Design review of a minibinder against ribosomal protein L7A

The target is large subunit ribosomal protein L7A from Eubacteriaceae.

Target sequence: MLNKLGCSKNRVVGFKQTRKAIQEGRAKVVFLAKDVEKNLLEKIEELCKINNVELIYITTMKELGKACNIDVKAACAALIYDK

Starting binder sequence: MSEEERKKRIKEIEEKYSEKSEELLEKSGVDENDPAVAIFYSIIDYVYFMNGDPSEAKKYLKALERYIERNPENREKSKKIYNLLKEFIEEVEQ

Every structure and binding outcome described here is a prediction from a modeled complex, not a measurement.

Engineered into the starting design, the E14W mutation is predicted to leave binding about the same. Glu14, on the binder's first helix, forms a salt bridge with target Lys16, whereas tryptophan lies against neighboring Phe15. Elsewhere, binder Lys7 and Asn51 gain polar contacts with target Glu37, while binder Asp45 and Met50 lose some packing. The gains and losses may simply cancel, and the starting sequence remains the working design.

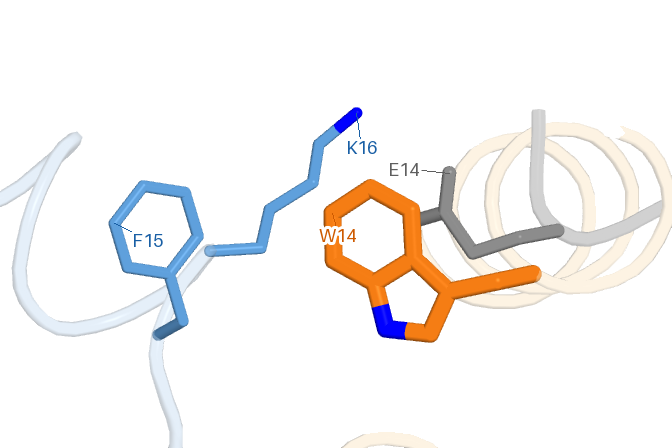
E14W beside target Phe15 and Lys16, with the old side chain in gray, the new one in orange and target residues in blue. Here and below, any dashes link polar atoms that lie close in one sampled model; the discussion ignores those that don't recur across predictions.

Should E14Q/A38F/A63V be adopted, the target is expected to be held about equally tightly. On the binder's second helix, Ala38 touches target Val13, and phenylalanine extends that contact to Arg11, Val12 and Ile70. Val63 meets target Asp71 as alanine did. However, the neutral Gln14 only grazes target Lys16, binder Arg66 loses its salt bridge to Asp71, and binder Pro35 leaves target Ser8. A ring evidently can fit at position 38, but the set brings no net gain and is not kept.

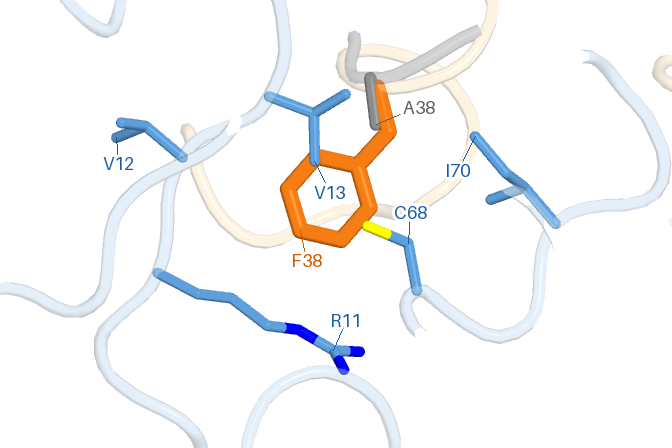
A38F with target Arg11, Val12, Val13, Cys68 and Ile70.

Flagging P35N/A38R/F49S: predicted to be far looser than the working design. No reliable bound arrangement emerges, so only the old contacts can guide an explanation. All lie on the second helix, with Pro35 against target Ser8, Ala38 against Val13, and Phe49 against Phe15, Leu40 and Lys43. Replacing these nonpolar side chains with polar or charged ones plausibly strips away hydrophobic contact, though no single mutation can be blamed.

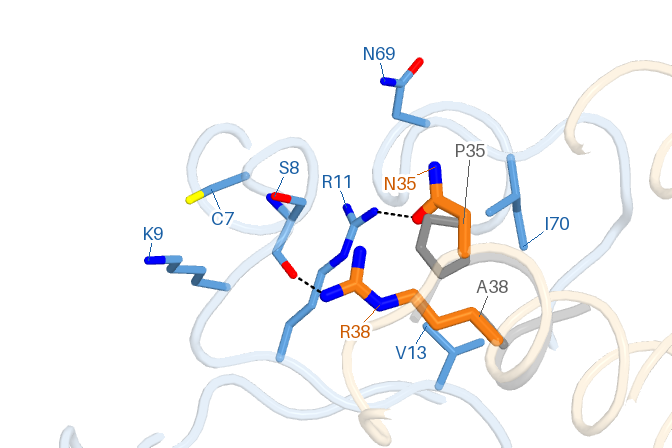
A38R and P35N amid target Cys7, Ser8, Lys9, Arg11, Val13, Asn69 and Ile70.

Introduced alone, the D45T mutation is predicted to loosen binding severely, and the model cannot place the binder with confidence. Asp45, on the second helix, sits against target Gly14, Phe15 and Ala75 and hydrogen bonds to the backbone of Phe15. A carboxylate is a good partner for an exposed backbone amide. Threonine is uncharged, branched and shorter in reach, so it probably cannot supply the same anchor.

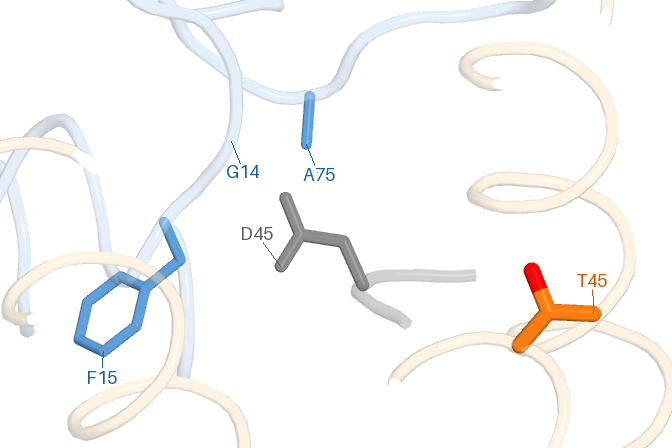
D45T laid onto the earlier design's pose, next to target Gly14, Phe15 and Ala75.

With L24I/N33S adopted, the target is expected to be held more tightly. Asn33, in the loop before the binder's second helix, rests only on target Ser8. Serine also reaches Lys9 and Arg11, hydrogen bonds to the backbone of Asn10 and Arg11, and bonds to Arg11 through its own backbone. Its small size seems to let the loop settle closer. Binder Glu14 also gains packing against target Lys16. Position 24 has no lasting target contact with either residue, making Ser33 the likelier cause, although it is not tested alone. Both mutations enter the working design.

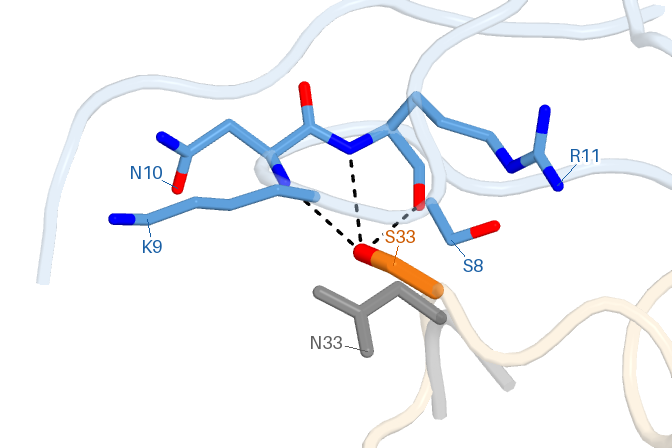
N33S alongside target Ser8, Lys9, Asn10 and Arg11.

Flagging F49M/Y60H: predicted to bind more weakly than the working design. Phe49 lies against target Phe15 and Leu40. Methionine keeps Leu40 and finds Val36 and Ala75 but gives up Phe15, so a flexible chain may be a poor substitute for ring-to-ring packing. On the third helix, His60 meets target Val72 as tyrosine did. Binder Glu14 also loses its hold on target Lys16, and Met50 its contact with target Glu37. The pair is set aside.

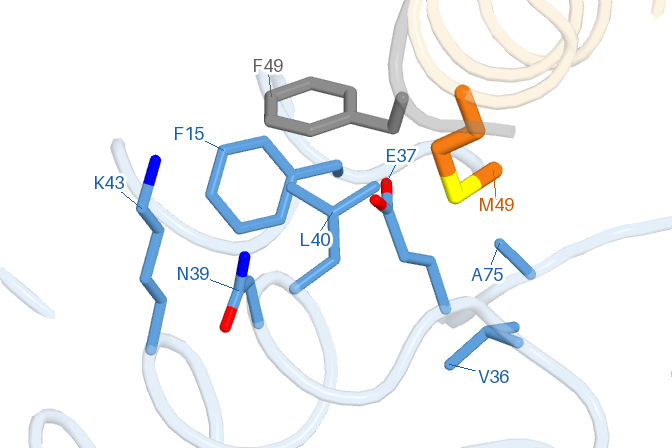
F49M among target Phe15, Val36, Glu37, Asn39, Leu40, Lys43 and Ala75.

Built into the working design, the A38Y/S42G mutations are predicted to weaken binding greatly, leaving no trustworthy model of the complex. Ala38 now contacts target Val13 and Ile70, and Ser42, a turn along the helix, lightly brushes Val13, Ile70, Val72, Lys73 and Ala74. Since phenylalanine was accommodated at 38 earlier, bulk alone is an unconvincing explanation. Tyrosine's hydroxyl may be awkward in this nonpolar spot, or glycine may destabilize the helix.

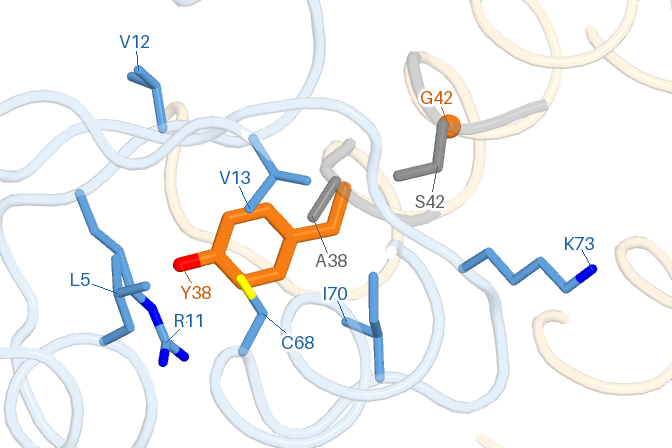
A38Y and S42G with target Leu5, Arg11, Val12, Val13, Cys68, Ile70 and Lys73.

Should E32F be adopted, the predicted hold on the target becomes much weaker. Glu32, in the binder's loop, lies against target Val12 and forms a salt bridge with Arg26. Phenylalanine cannot pair with that charge and only skims Arg11, Val12 and Gln17. Next door, binder Ser33 loses its hydrogen bonds to the backbone of Asn10 and Arg11, along with its packing on Arg11. Glu32 therefore appears to help position the loop as well as supplying a charge, and it stays.

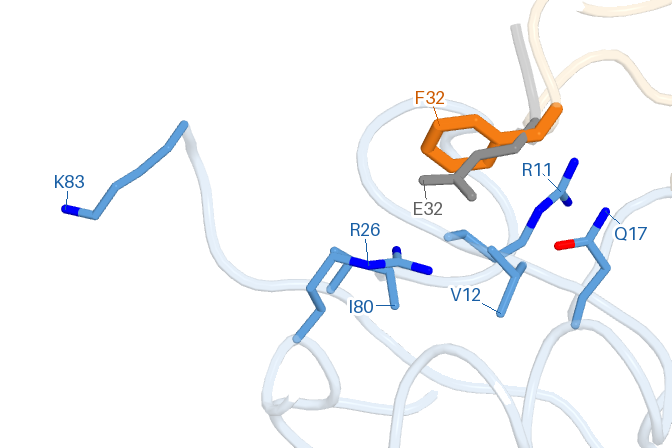
E32F near target Arg11, Val12, Gln17, Arg26, Ile80 and Lys83.

Flagging D31S/K79E/K80L: expected to be a tighter binder than the working design. Position 31 is in the loop just before Glu32, and positions 79 and 80 are on the fourth helix. None makes a consistent target contact before or after, so the contacts do not explain the gain. An effect on the binder's fold or overall charge is possible. All three mutations are carried forward.

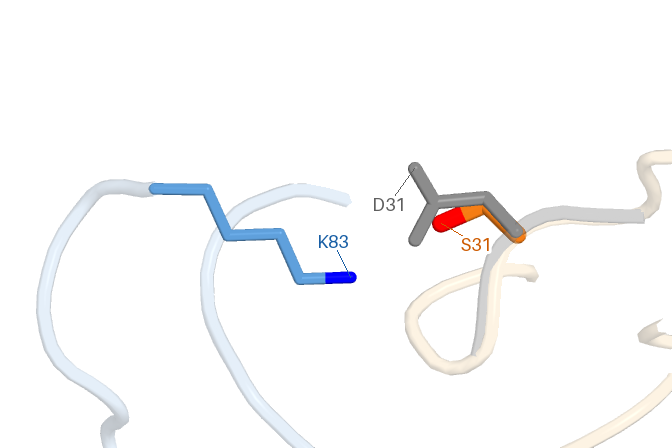
D31S and target Lys83.

Added to the working design, the S18Y/A38E/R66N mutations are predicted to loosen binding sharply. Tyr18 contacts target Lys16 as serine did, but binder Glu14 loses both its packing and its salt bridge there. Glu38 keeps target Val13 and gains a salt bridge with Arg11 while giving up Ile70. Asn66, short and neutral, loses arginine's salt bridge to target Asp71, and binder Ser33 slips off target Lys9. New hydrogen bonds from binder Glu32 to target Gln17 and from binder Tyr60 to the Lys73 backbone do not compensate. Placing a charge beside nonpolar Val13 may contribute to the loss.

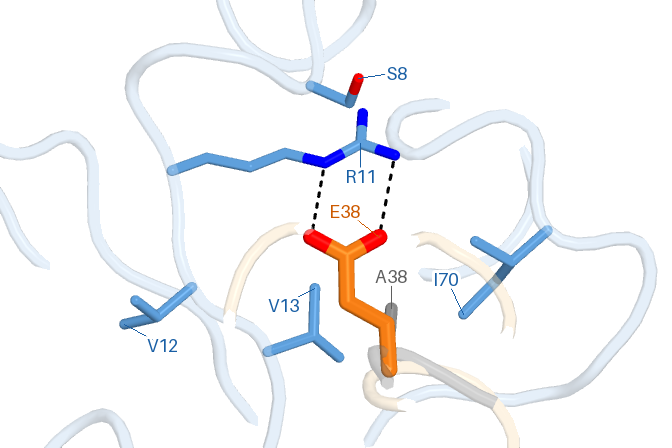
A38E with target Ser8, Arg11, Val12, Val13 and Ile70.

If E15L/S42T/M50N is adopted, the target is expected to be held more weakly. Position 15 only grazes target Lys16 with either side chain. Thr42 settles against target Ala74, which serine merely brushed, while binder Asp45 loses contact with adjacent Ala75. The clearest loss is at the end of the second helix, where Met50 spans target Val36, Glu37 and Met61 but asparagine hardly reaches Glu37. That largely hydrophobic patch probably suits a long nonpolar chain better. The working design stands.

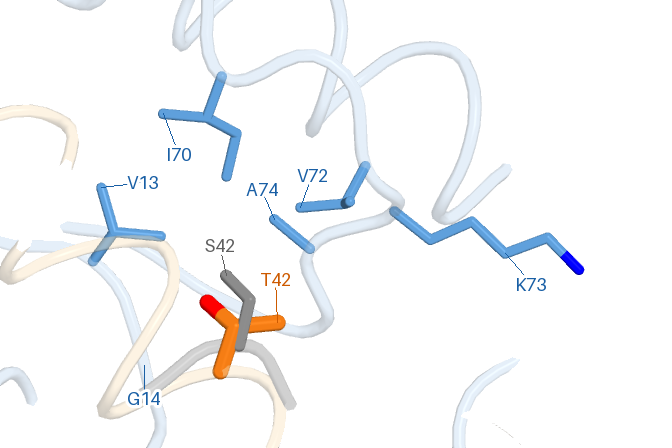
S42T facing target Val13, Gly14, Ile70, Val72, Lys73 and Ala74.

Flagging Y60L: predicted to bind more tightly than the working design. Tyr60 rests against target Val72, whereas leucine makes only glancing contact, and binder Asp45 loses its contact with target Ala75. These changes do not account for an improvement. Leucine may suit the binder's third helix better, or leave the surrounding interface more room than the rings of tyrosine and histidine. Leu60 joins the working design.

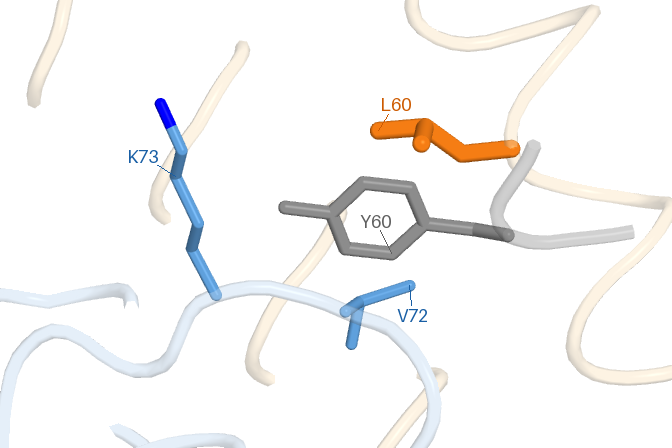
Y60L next to target Val72 and Lys73.

Engineered into the working design, the S33G/M50K/R70K mutations are predicted to weaken binding substantially. Gly33 still bonds to target Arg11 through its backbone, but without a side chain it loses the Asn10 hydrogen bond and the packing along Ser8, Lys9 and Arg11. Lys50 forms a salt bridge with target Glu37 at the expense of Val36 and Met61. Lys70, despite its positive charge, does not maintain arginine's salt bridge to target Asp71. Binder Glu14 and Pro35 lose packing too. Any of these losses could contribute, and none of the mutations is kept.

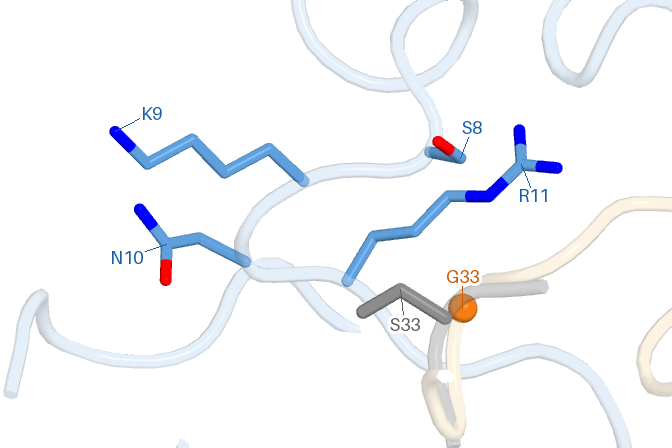
S33G alongside target Ser8, Lys9, Asn10 and Arg11.

Should A38E/S42W be adopted, the target is expected to be held far more weakly, and no dependable docked structure is found. Ala38 and Ser42 both face target Val13 and Ile70. Glutamate puts a charge against these nonpolar residues, while tryptophan needs much more room than serine. An unfavorable charge, a clash or both could keep the second helix from seating.

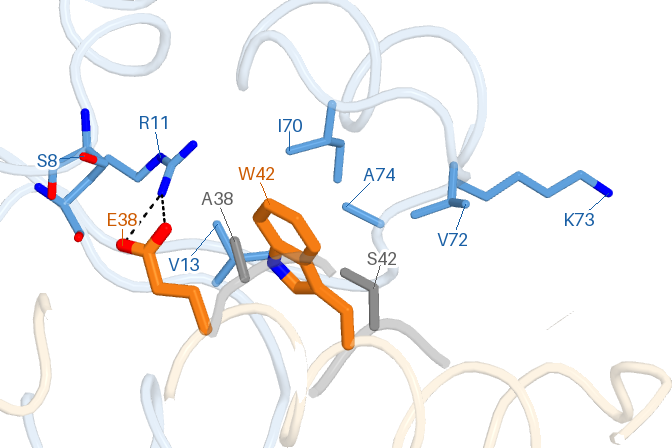
S42W and A38E with target Ser8, Arg11, Val13, Ile70, Val72, Lys73 and Ala74.

Flagging K8R/L60Y/R70K: computed to be looser than the working design. Position 8 has no stable target contact either way. Tyr60 regains its packing on target Val72, but this reverses a mutation that helped on its own. Lys70 again fails to hold target Asp71, suggesting that arginine's reach and broad charged group matter. A salt bridge between binder Glu22 and target Lys20 also disappears. The set is left out.

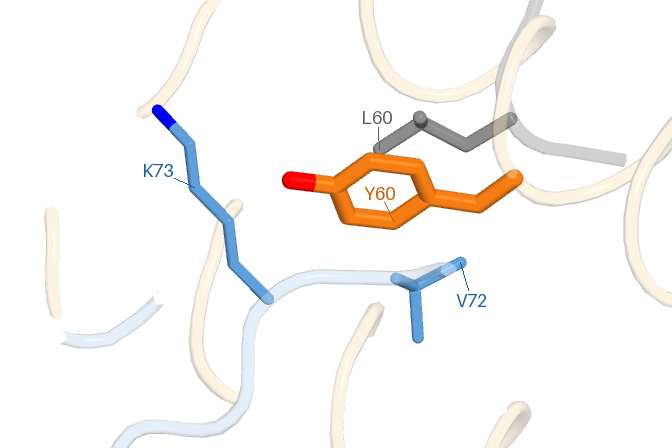
L60Y next to target Val72 and Lys73.

Placed in the working design, the P54L mutation is predicted to loosen binding considerably. Neither residue makes sustained contact with the target, so the interface offers no direct explanation. Pro54 sits at the start of the third helix, where proline often helps set a turn, and it may keep the neighboring helices aligned. Proline is retained.

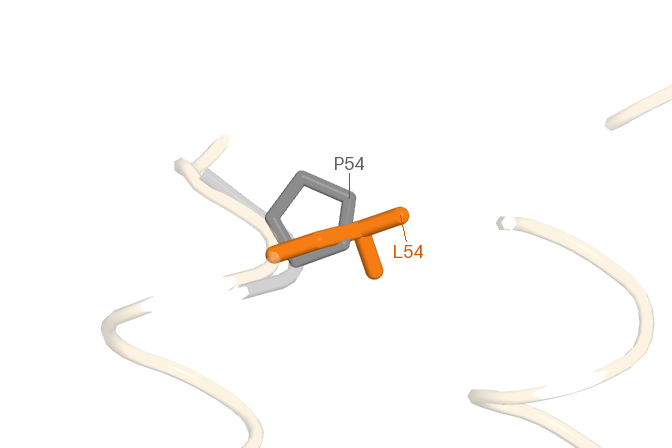
P54L, with no target residue close enough to be drawn.

The best design overall carries L24I/D31S/N33S/Y60L/K79E/K80L. It is predicted to bind far better than the starting design, with a confidently modeled interface.

Final binder sequence: MSEEERKKRIKEIEEKYSEKSEEILEKSGVSESDPAVAIFYSIIDYVYFMNGDPSEAKKLLKALERYIERNPENREKSELIYNLLKEFIEEVEQ

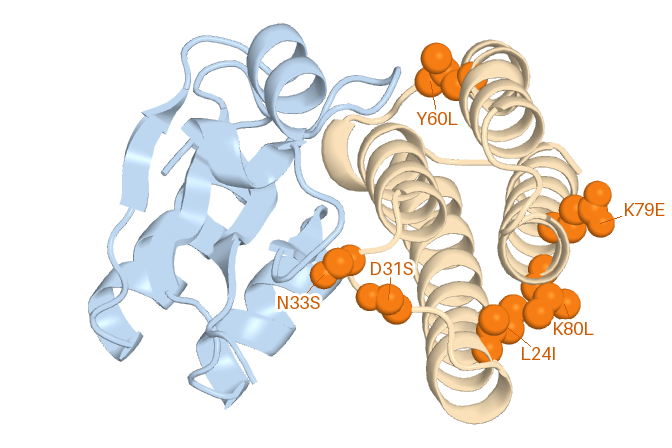
The whole final complex, with the target in pale blue, the binder in pale orange and side chains that differ from the start as orange spheres.

The predictions favor a binder that combines polar anchors with nonpolar packing. The best-supported anchors, each tested alone, are Asp45, which bonds to the backbone of target Phe15, and Glu32, which pairs with target Arg26. Beside Glu32, a small hydrogen-bonding Ser33 suits the target stretch from Ser8 to Arg11. Evidence from combined mutations favors nonpolar residues along the second helix: Ala38 against target Val13 and Ile70, aromatic Phe49 against Phe15 and Leu40, and long Met50 against Val36 and Met61. Binder Ile39 contacts target Ile70 and Val72 but is never varied. Binder Arg66 and Arg70 pair with target Asp71, and Glu14 and Glu22 with target Lys16 and Lys20, although Glu14 appears replaceable. Leucine is preferred to tyrosine at 60, and proline to leucine at 54, for reasons the contacts do not reveal.

The same predictions argue against threonine at 45 and phenylalanine at 32. More tentatively, since these changes came in groups, they discourage charged residues or tyrosine at 38, replacing Ser42, polar residues at 49 or 50, glycine at 33 and lysine at 70. Designs that gain a salt bridge at 38 or 50 while giving up nonpolar contact are predicted to bind much more weakly, so a new contact is best judged together with what it displaces.